# Substitutions in a minibinder against replication factor A protein 3

A strand tyrosine, flanked by valine and methionine side chains, marks the binding site examined here on replication factor A protein 3 from Hermanssonia centrifuga. The binder is a helical protein of 92 residues. All structures are computed, and each effect comes from comparing predicted interfaces rather than from measurement.

Target sequence: MSSEYVSPRVNSARLPDFVGRSVRLVGKVIRVDDNSNEMIVQASDSGEVKVKLLNDSSDVTSSYVEIIGTVLDVDTMKMMACIDMGEDLGQNTLIFF

Starting binder: QRRLTAKELSENKSMFVKIMYKRVEKYLEERGSPKAKELLEELRKKREEGDKLVKEAEKTPEKSEDARKAFDVLDFVILFDPDEAIDEIERQ

Modelled complex:
Amino acid sequence: MSSEYVSPRVNSARLPDFVGRSVRLVGKVIRVDDNSNEMIVQASDSGEVKVKLLNDSSDVTSSYVEIIGTVLDVDTMKMMACIDMGEDLGQNTLIFF
Amino acid sequence: QRRLTAKELSENKSMFVKIMYKRVEKYLEERGSPKAKELLEELRKKREEGDKLVKEAEKTPEKSEDARKAFDVLDFVILFDPDEAIDEIERQ
């Protein structure tokens, strides 16, 4: 009997255990790099995670997001969805897919 | 390379705790079962315990072990997955 799979919520220290699998990671957006179509988020354990975006990038002010995506490497994710976790310093947080 | 003070780490954790606690609280309240209420009370106690440990660690900033204890307790709140917790209960 197969169990229903659920994307687990992880911090940055657990990413190596999930390479190739889907996870949910909450983080603070540190910067966005339009040239490489990537952003850096800092997880609750202070680890920085590189998030590869789709071809659409946007200006993101400092805000908190939940990234749903596939772990590509020990510190890298491919984004599938980005959820705005609330209004803080960066009220104009964007949600897209 | 990067160094964060205990205060800077505490402030960052506090924001994650606030955000995640509010979302999980809403989920458990909507569920409303006796077990959901029990899980919410456990989460509230963990948040209070973590906040107290942060205040204690700030009194002795040279003791990084105390700060780490506080952050481990707060990580329980930040990473809490109510769906996983409910599934585990239903398995038993």

Binder helix 1 initially lays M15, F16, I19, M20 and R23 across a surface that includes target V26, Y64 and M85. Helix 3 and the following loop meet target R9, V10, N11, R24 and S44. Each step makes substitutions in the working design, the best binder so far, and is compared with it.

## 1. M15R + M20D + R23E

Predicted affinity for the M15R + M20D + R23E variant goes down. These helix 1 positions originally cover target Y64, R9, V26 and M85, and the variant cannot be placed with confidence. Replacing both methionines with charged residues plausibly disrupts the nonpolar contact. The starting design stays.

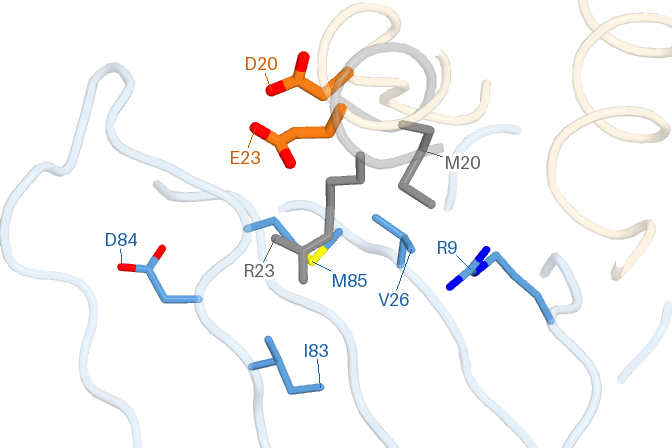
R23E and M20D laid onto the earlier structure near target R9, V26 and M85, with old side chains gray, new ones orange and target residues blue. Dashes in these pictures mark polar contacts in a single prediction; the text follows the consensus of the predictions, so the two can differ.

## 2. S14K + M15A + R23H

The predicted binding outlook for S14K + M15A + R23H is positive. On helix 1, H23 keeps the contact with target M85 and adds a hydrogen bond to its backbone. A15 only grazes target Y64 and D88, and position 14 still has no steady partner. Binder K18 gains a salt bridge to target D88, and binder I19 reaches target E87. The smaller residue at 15 may let the helix settle closer, though no substitution is isolated. All three carry forward.

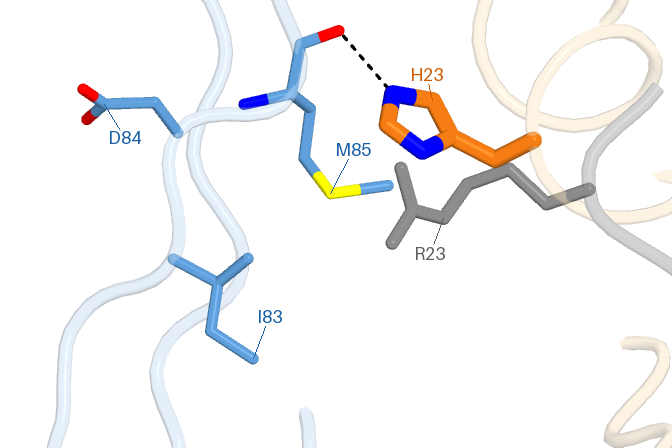
R23H beside target I83, D84 and M85.

## 3. L9I

Applied to the working design, L9I is predicted to be neutral for binding. The helix 1 leucine brushes target S44 and S46, and the isoleucine brushes only S46. Binder L4 and K13 lose their packing against target S46 and S44, respectively, at little apparent cost. L9 stays.

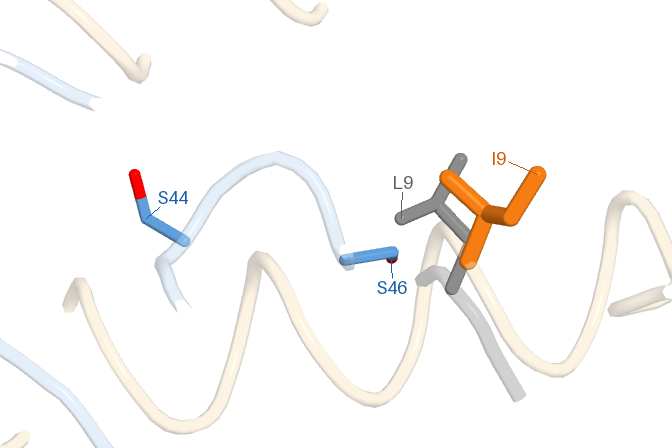
L9I near target S44 and S46.

## 4. K13N + H23L

Predicted affinity falls sharply with K13N + H23L. The shorter N13 loses the lysine's packing and backbone hydrogen bond at target S44. L23 still touches target M85, but its side chain cannot hydrogen bond. The binder shifts, gaining contacts with target L89 and D45 while losing those from K18 to target D88 and I19 to target E87. Losing polar anchors at both ends of the helix 1 contact is a likely cause. Neither substitution is kept.

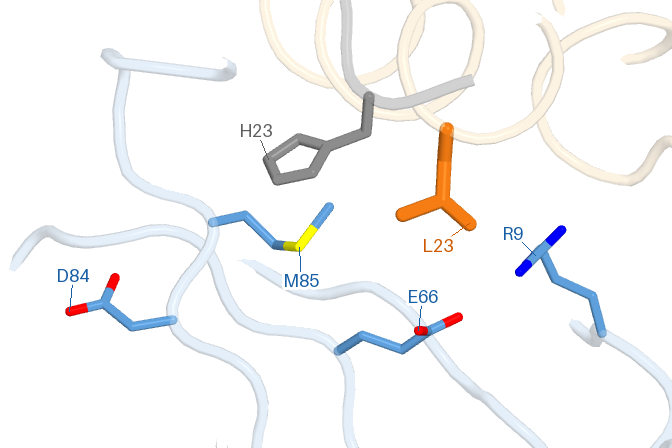
H23L among target R9, E66, D84 and M85.

## 5. K13R + I19L + F80L

For K13R + I19L + F80L, the computed binding outlook is negative. R13 preserves the hydrogen bond to target S44 and also touches target D45, while loop residue L80 keeps the backbone bond to target R9. L19 holds target Y64 and M85 but no longer reaches E87. The binder's K18 salt bridge and L4 contact also disappear. Isoleucine's branching may fit position 19 better, but the effects are not separable. The set is discarded.

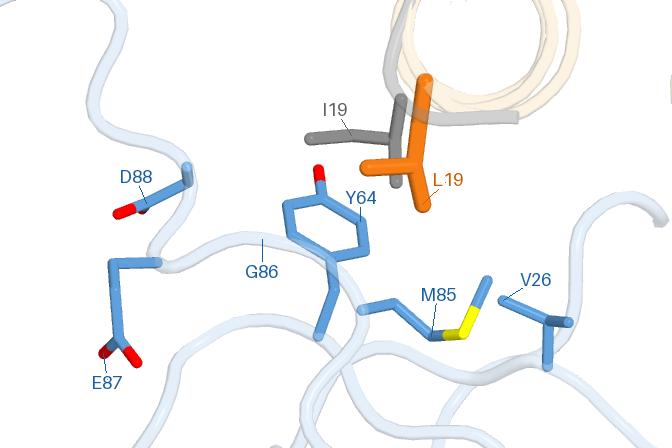
I19L near target Y64, M85, E87 and D88.

## 6. Q1H

Q1H is expected to leave binding about the same. Neither glutamine nor histidine makes a steady target contact from the N-terminal loop, which is consistent with the outcome. Q1 stays.

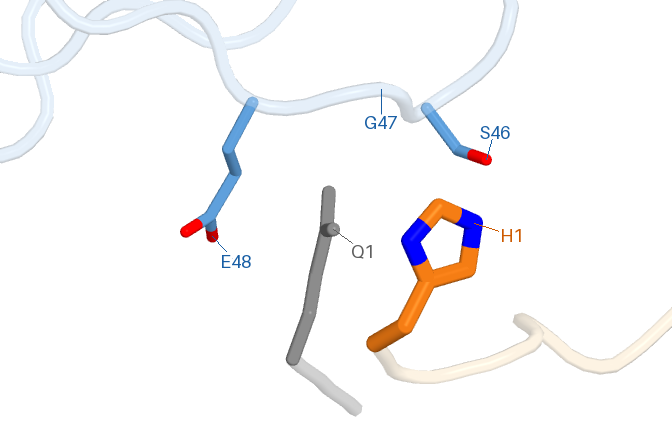
Q1H near target S46, G47 and E48.

## 7. Q1M + N12D

Modelled affinity drops for Q1M + N12D. M1 gains a contact with target E48, and binder L4 leaves target S46. On helix 1, N12 hydrogen bonds to the backbone of target A43 and S44, whereas D12 forms a salt bridge with target K28 instead. Aspartate lacks the amide's hydrogen bond donor, and the new charge pair may not compensate. Both are dropped.

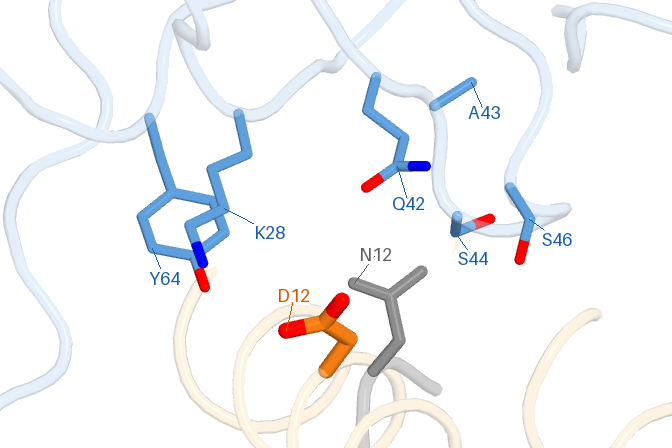
N12D near target K28, A43 and S44.

## 8. N12S + D75L

The predicted outlook for N12S + D75L is unfavorable. S12 gives up the backbone hydrogen bonds and only skims target S44, probably because it is too short. On helix 3, L75 touches target N11 and S44 as lightly as the aspartate does. Binder K13 loses its packing against target S44, and K18 its salt bridge to target D88. The working design is unchanged.

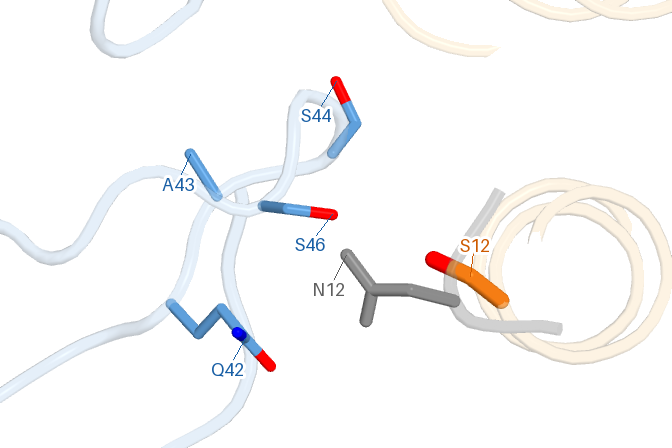
N12S beside target A43 and S44.

## 9. K22R + I86L

Together, K22R + I86L are predicted to benefit binding. K22 on helix 1 has no steady partner, but R22 hydrogen bonds to the backbone of target M85, a role that suits its long, donor-rich side chain. Position 86 on helix 4 makes no steady contact either way. The arginine is therefore the likelier contributor, and both carry forward.

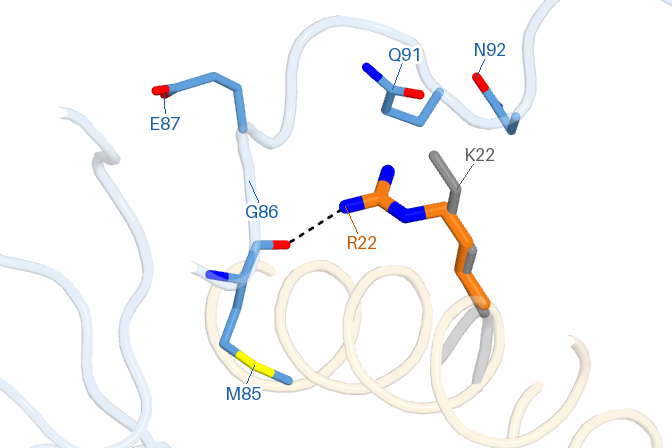
K22R near target M85, G86 and E87.

## 10. Q1H + L9I + I78V

Predicted affinity stays about level with Q1H + L9I + I78V. Position 1 remains in faint contact with target E48. I9 gives up the leucine's current contact with target D45, and the smaller V78 on helix 3 loosens against target S44. Binder L4 and K13 lose packing, but K13 gains a backbone hydrogen bond to target S44 and F16 reaches target K28. These changes may offset each other. None of the substitutions is adopted.

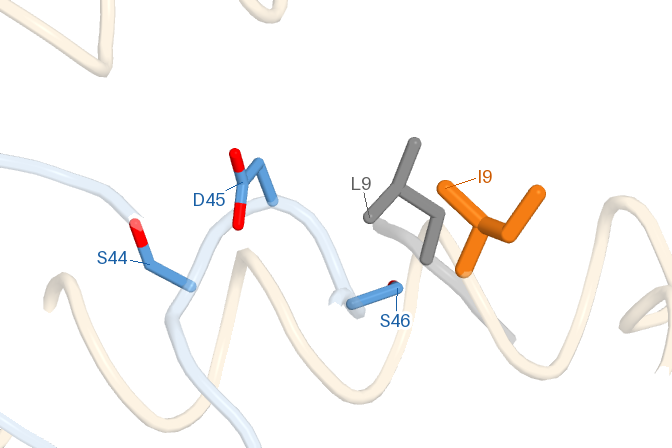
L9I near target S44, D45 and S46.

## 11. D75Q

The modelled binding outlook for D75Q is strongly negative. The helix 3 aspartate lies lightly against target N11 and S44, and the glutamine adds a hydrogen bond to N11. Binder A15 gains contact with target Y64, but L4 and L9 lose target S46 and D45, and N12 loses its bond to target S44. The longer, neutral side chain may unsettle the fit along this target loop. D75 stays.

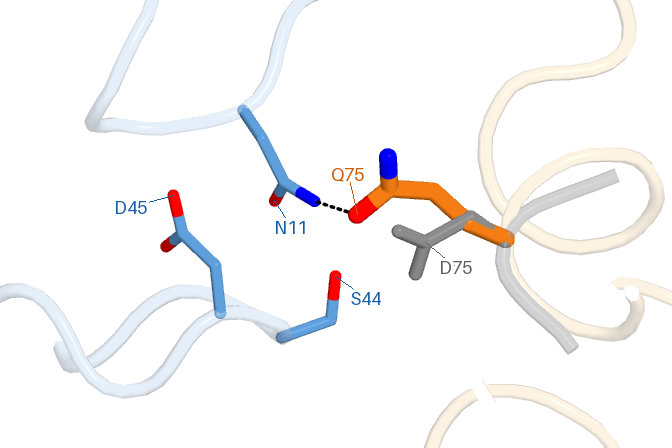
D75Q beside target N11, S44 and D45.

## 12. D75Q + D83E

D75Q + D83E is predicted to be detrimental to binding. Here Q75 only grazes target N11, and position 83 on helix 4 has no steady partner before or after. Binder L4 and L9 again lose their contacts, and N12 trades its bond to target A43 for one to S46. Binder K13 gains a bond to target S44, and A15 meets target Y64. The recurring losses point toward Q75, although the contacts do not clearly explain the smaller penalty. Neither is retained.

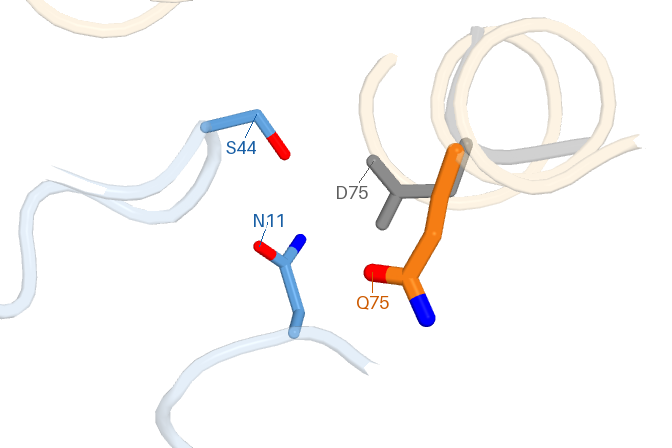
D75Q near target N11 and S44.

## 13. Q1H + A15E + H23R

Computed affinity declines steeply for Q1H + A15E + H23R. H1 leaves target E48. E15 loses the alanine's contact with target D88, possibly through charge repulsion, and R23 touches target M85 without the histidine's hydrogen bond. The binder shifts: K13 gains a bond to target S44 while N12 loses one, and L9 and I19 leave target D45 and E87. Since Q1H alone is neutral, the helix 1 substitutions are the likelier causes. The set is rejected.

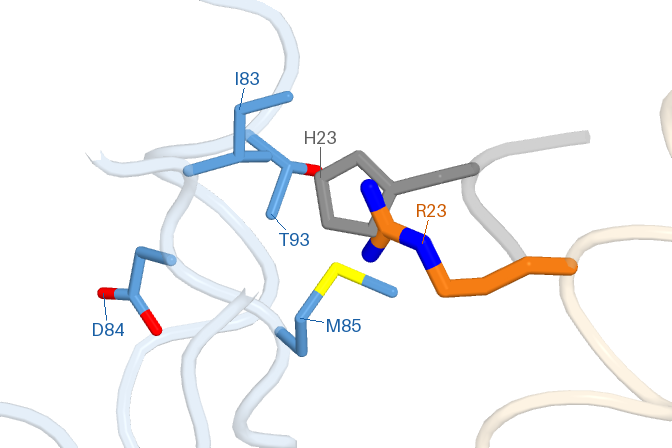
H23R beside target D84, M85 and T93.

## 14. L9M + F16L + D75I

With L9M + F16L + D75I, the predicted outlook is much poorer. No reliable binding arrangement emerges, so the new contacts are unknown. Binder L9 normally meets target D45, and D75 skims target N11 and S44. F16, central to helix 1, spans target V26, G27, A43, S44 and Y64. Leucine may underfill that hollow, though all three substitutions could contribute. None carries forward.

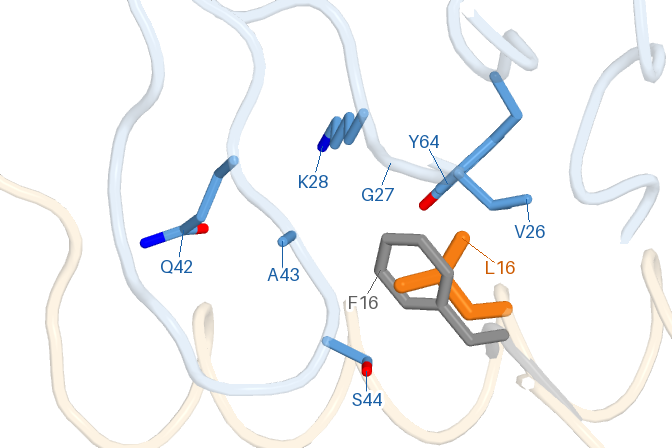
F16L among target V26, G27, A43, S44 and Y64.

## 15. F16M

On its own, F16M is expected to weaken binding. Methionine keeps most of the ring's partners but loses target G27. Binder L9 leaves target D45 and N12 loses its backbone bonds, while K13 and D75 gain hydrogen bonds to target S44. A flat, rigid ring probably seats the helix better than a flexible chain. F16 stays.

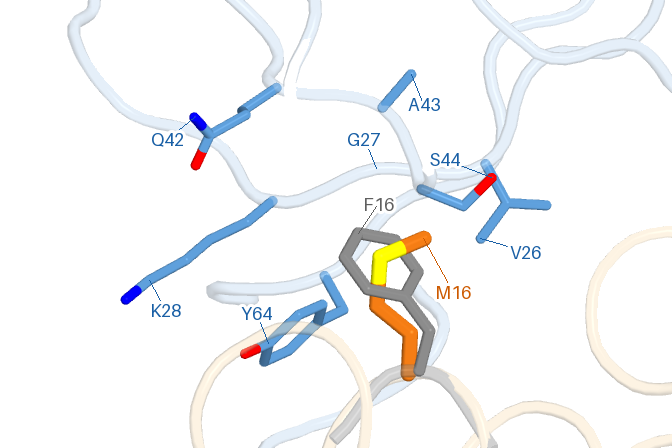
F16M among target V26, G27, A43, S44 and Y64.

## 16. I19F + I78W + F80K

Predicted affinity for I19F + I78W + F80K is far lower, and the complex cannot be modelled with confidence. In the working design, I19 fits against target Y64, M85 and E87, I78 rests against target S44, and the F80 backbone bonds to target R9. The larger rings may crowd the interface, and lysine may disturb the binder's loop. All three are discarded.

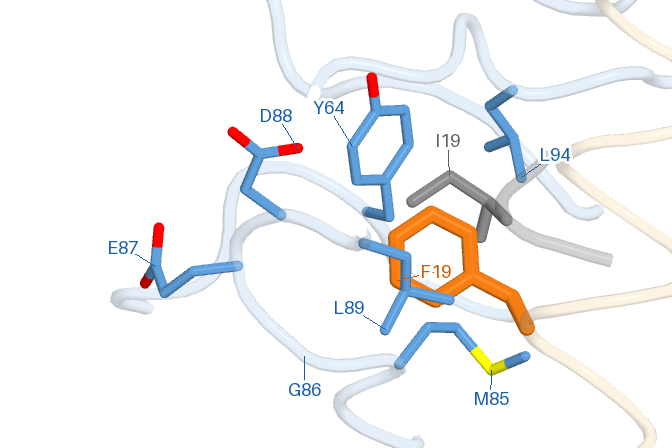
I19F near target Y64, M85, E87 and D88.

## 17. L4P

The computed binding outlook for L4P is favorable. Proline keeps the leucine's contact with target S46, and binder A15 loses its contact with target D88, so the contacts do not explain the gain. Proline may stiffen the N-terminal loop in a useful shape. P4 joins the working design.

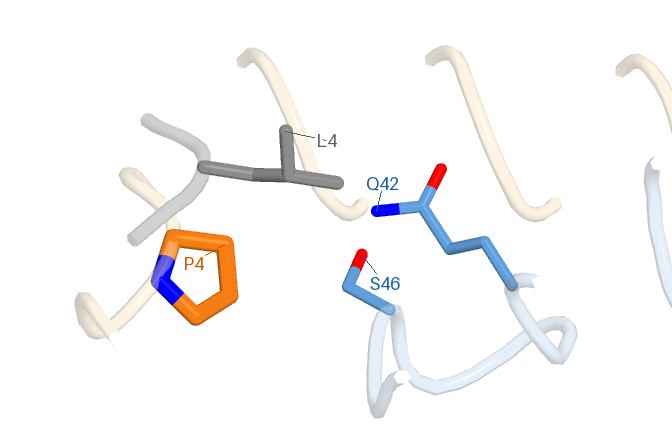
L4P near target Q42 and S46.

## 18. F16Y + R22E

Applied here, F16Y + R22E is predicted to harm binding. Y16 retains the ring's contacts and adds hydrogen bonds to the backbone of target K28 and Q42. E22 loses the arginine's bonds to the backbone of target M85 and E87, and it brings negative charge near an acidic loop. R22E is the more plausible cause, but tyrosine is not tested alone. Both are dropped.

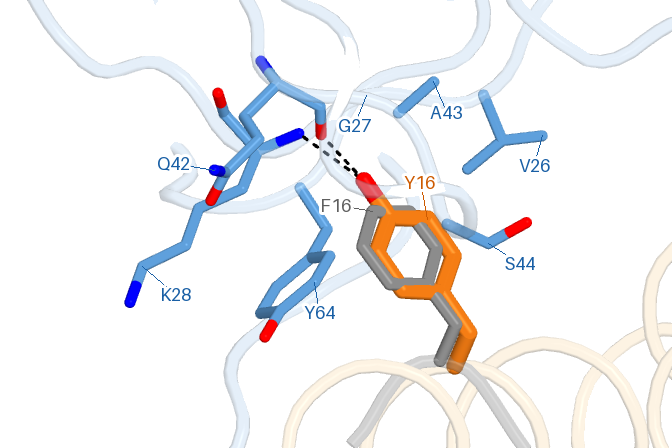
F16Y among target K28, Q42, A43 and Y64.

## 19. V24A + K63M + F80Y

Predicted affinity goes up with V24A + K63M + F80Y. Position 24 on helix 1 and loop position 63 have no steady target contact before or after, and Y80 keeps the backbone bond to target R9. The contacts leave the gain unexplained, and it may arise within the binder's own fold. All three are kept.

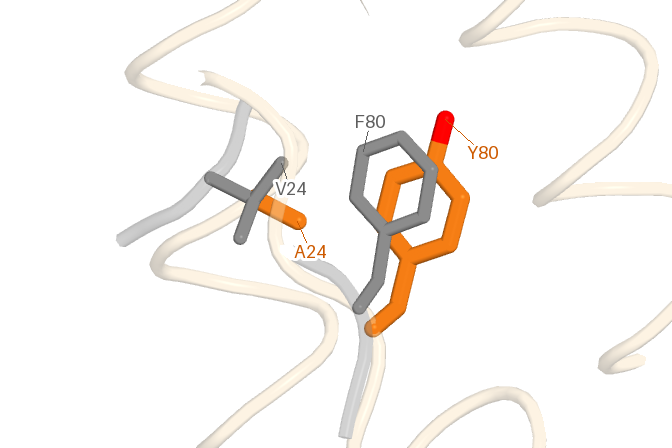
F80Y and V24A, with no target residue close enough to be drawn.

## The resulting design

The best design overall combines L4P + S14K + M15A + K22R + R23H + V24A + K63M + F80Y + I86L. It is predicted to bind far better than the starting design, and its interface is modelled with confidence.

Final binder: QRRPTAKELSENKKAFVKIMYRHAEKYLEERGSPKAKELLEELRKKREEGDKLVKEAEKTPEMSEDARKAFDVLDFVILYDPDEALDEIERQ

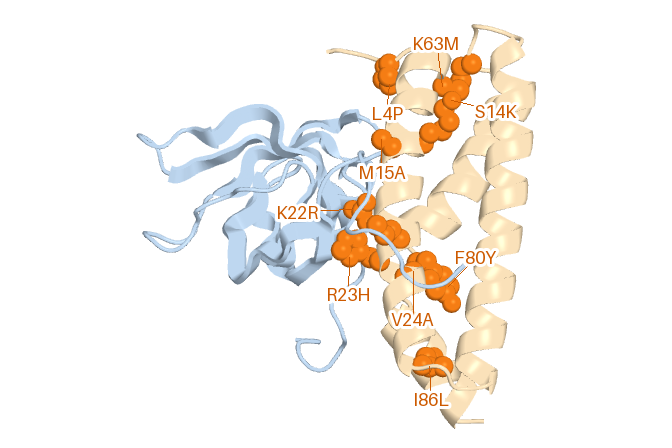
The final complex, with the target pale blue, the binder pale orange and side chains that differ from the start as orange spheres.

## What the predictions favor

The predictions favor a nonpolar center on binder helix 1. Position 16 suits an aromatic ring over target V26, G27, A43, S44 and Y64, with I19 and M20 extending the packing to target M85.

Hydrogen bond donors to the target backbone flank this center: binder N12 toward target A43 and S44, and binder R22 and H23 toward target M85 and, for R22, E87. Binder K13 lies against target S44, while a small residue at 15 accompanies the salt bridge from binder K18 to target D88. Proline is favored at position 4, beside target S46. Binder I78, L79 and the backbone of position 80 complete the interface at target S44, V10 and R9, and binder D81 pairs with target R24.

The clearest substitutions to avoid are F16M and D75Q, each predicted to weaken binding on its own. Acidic residues at binder positions 12, 15, 20, 22 and 23, and bulky rings at 19 and 78, also appear in poorer variants, though only alongside other substitutions. A new hydrogen bond or salt bridge is no assurance of better predicted binding when established contacts are lost with it.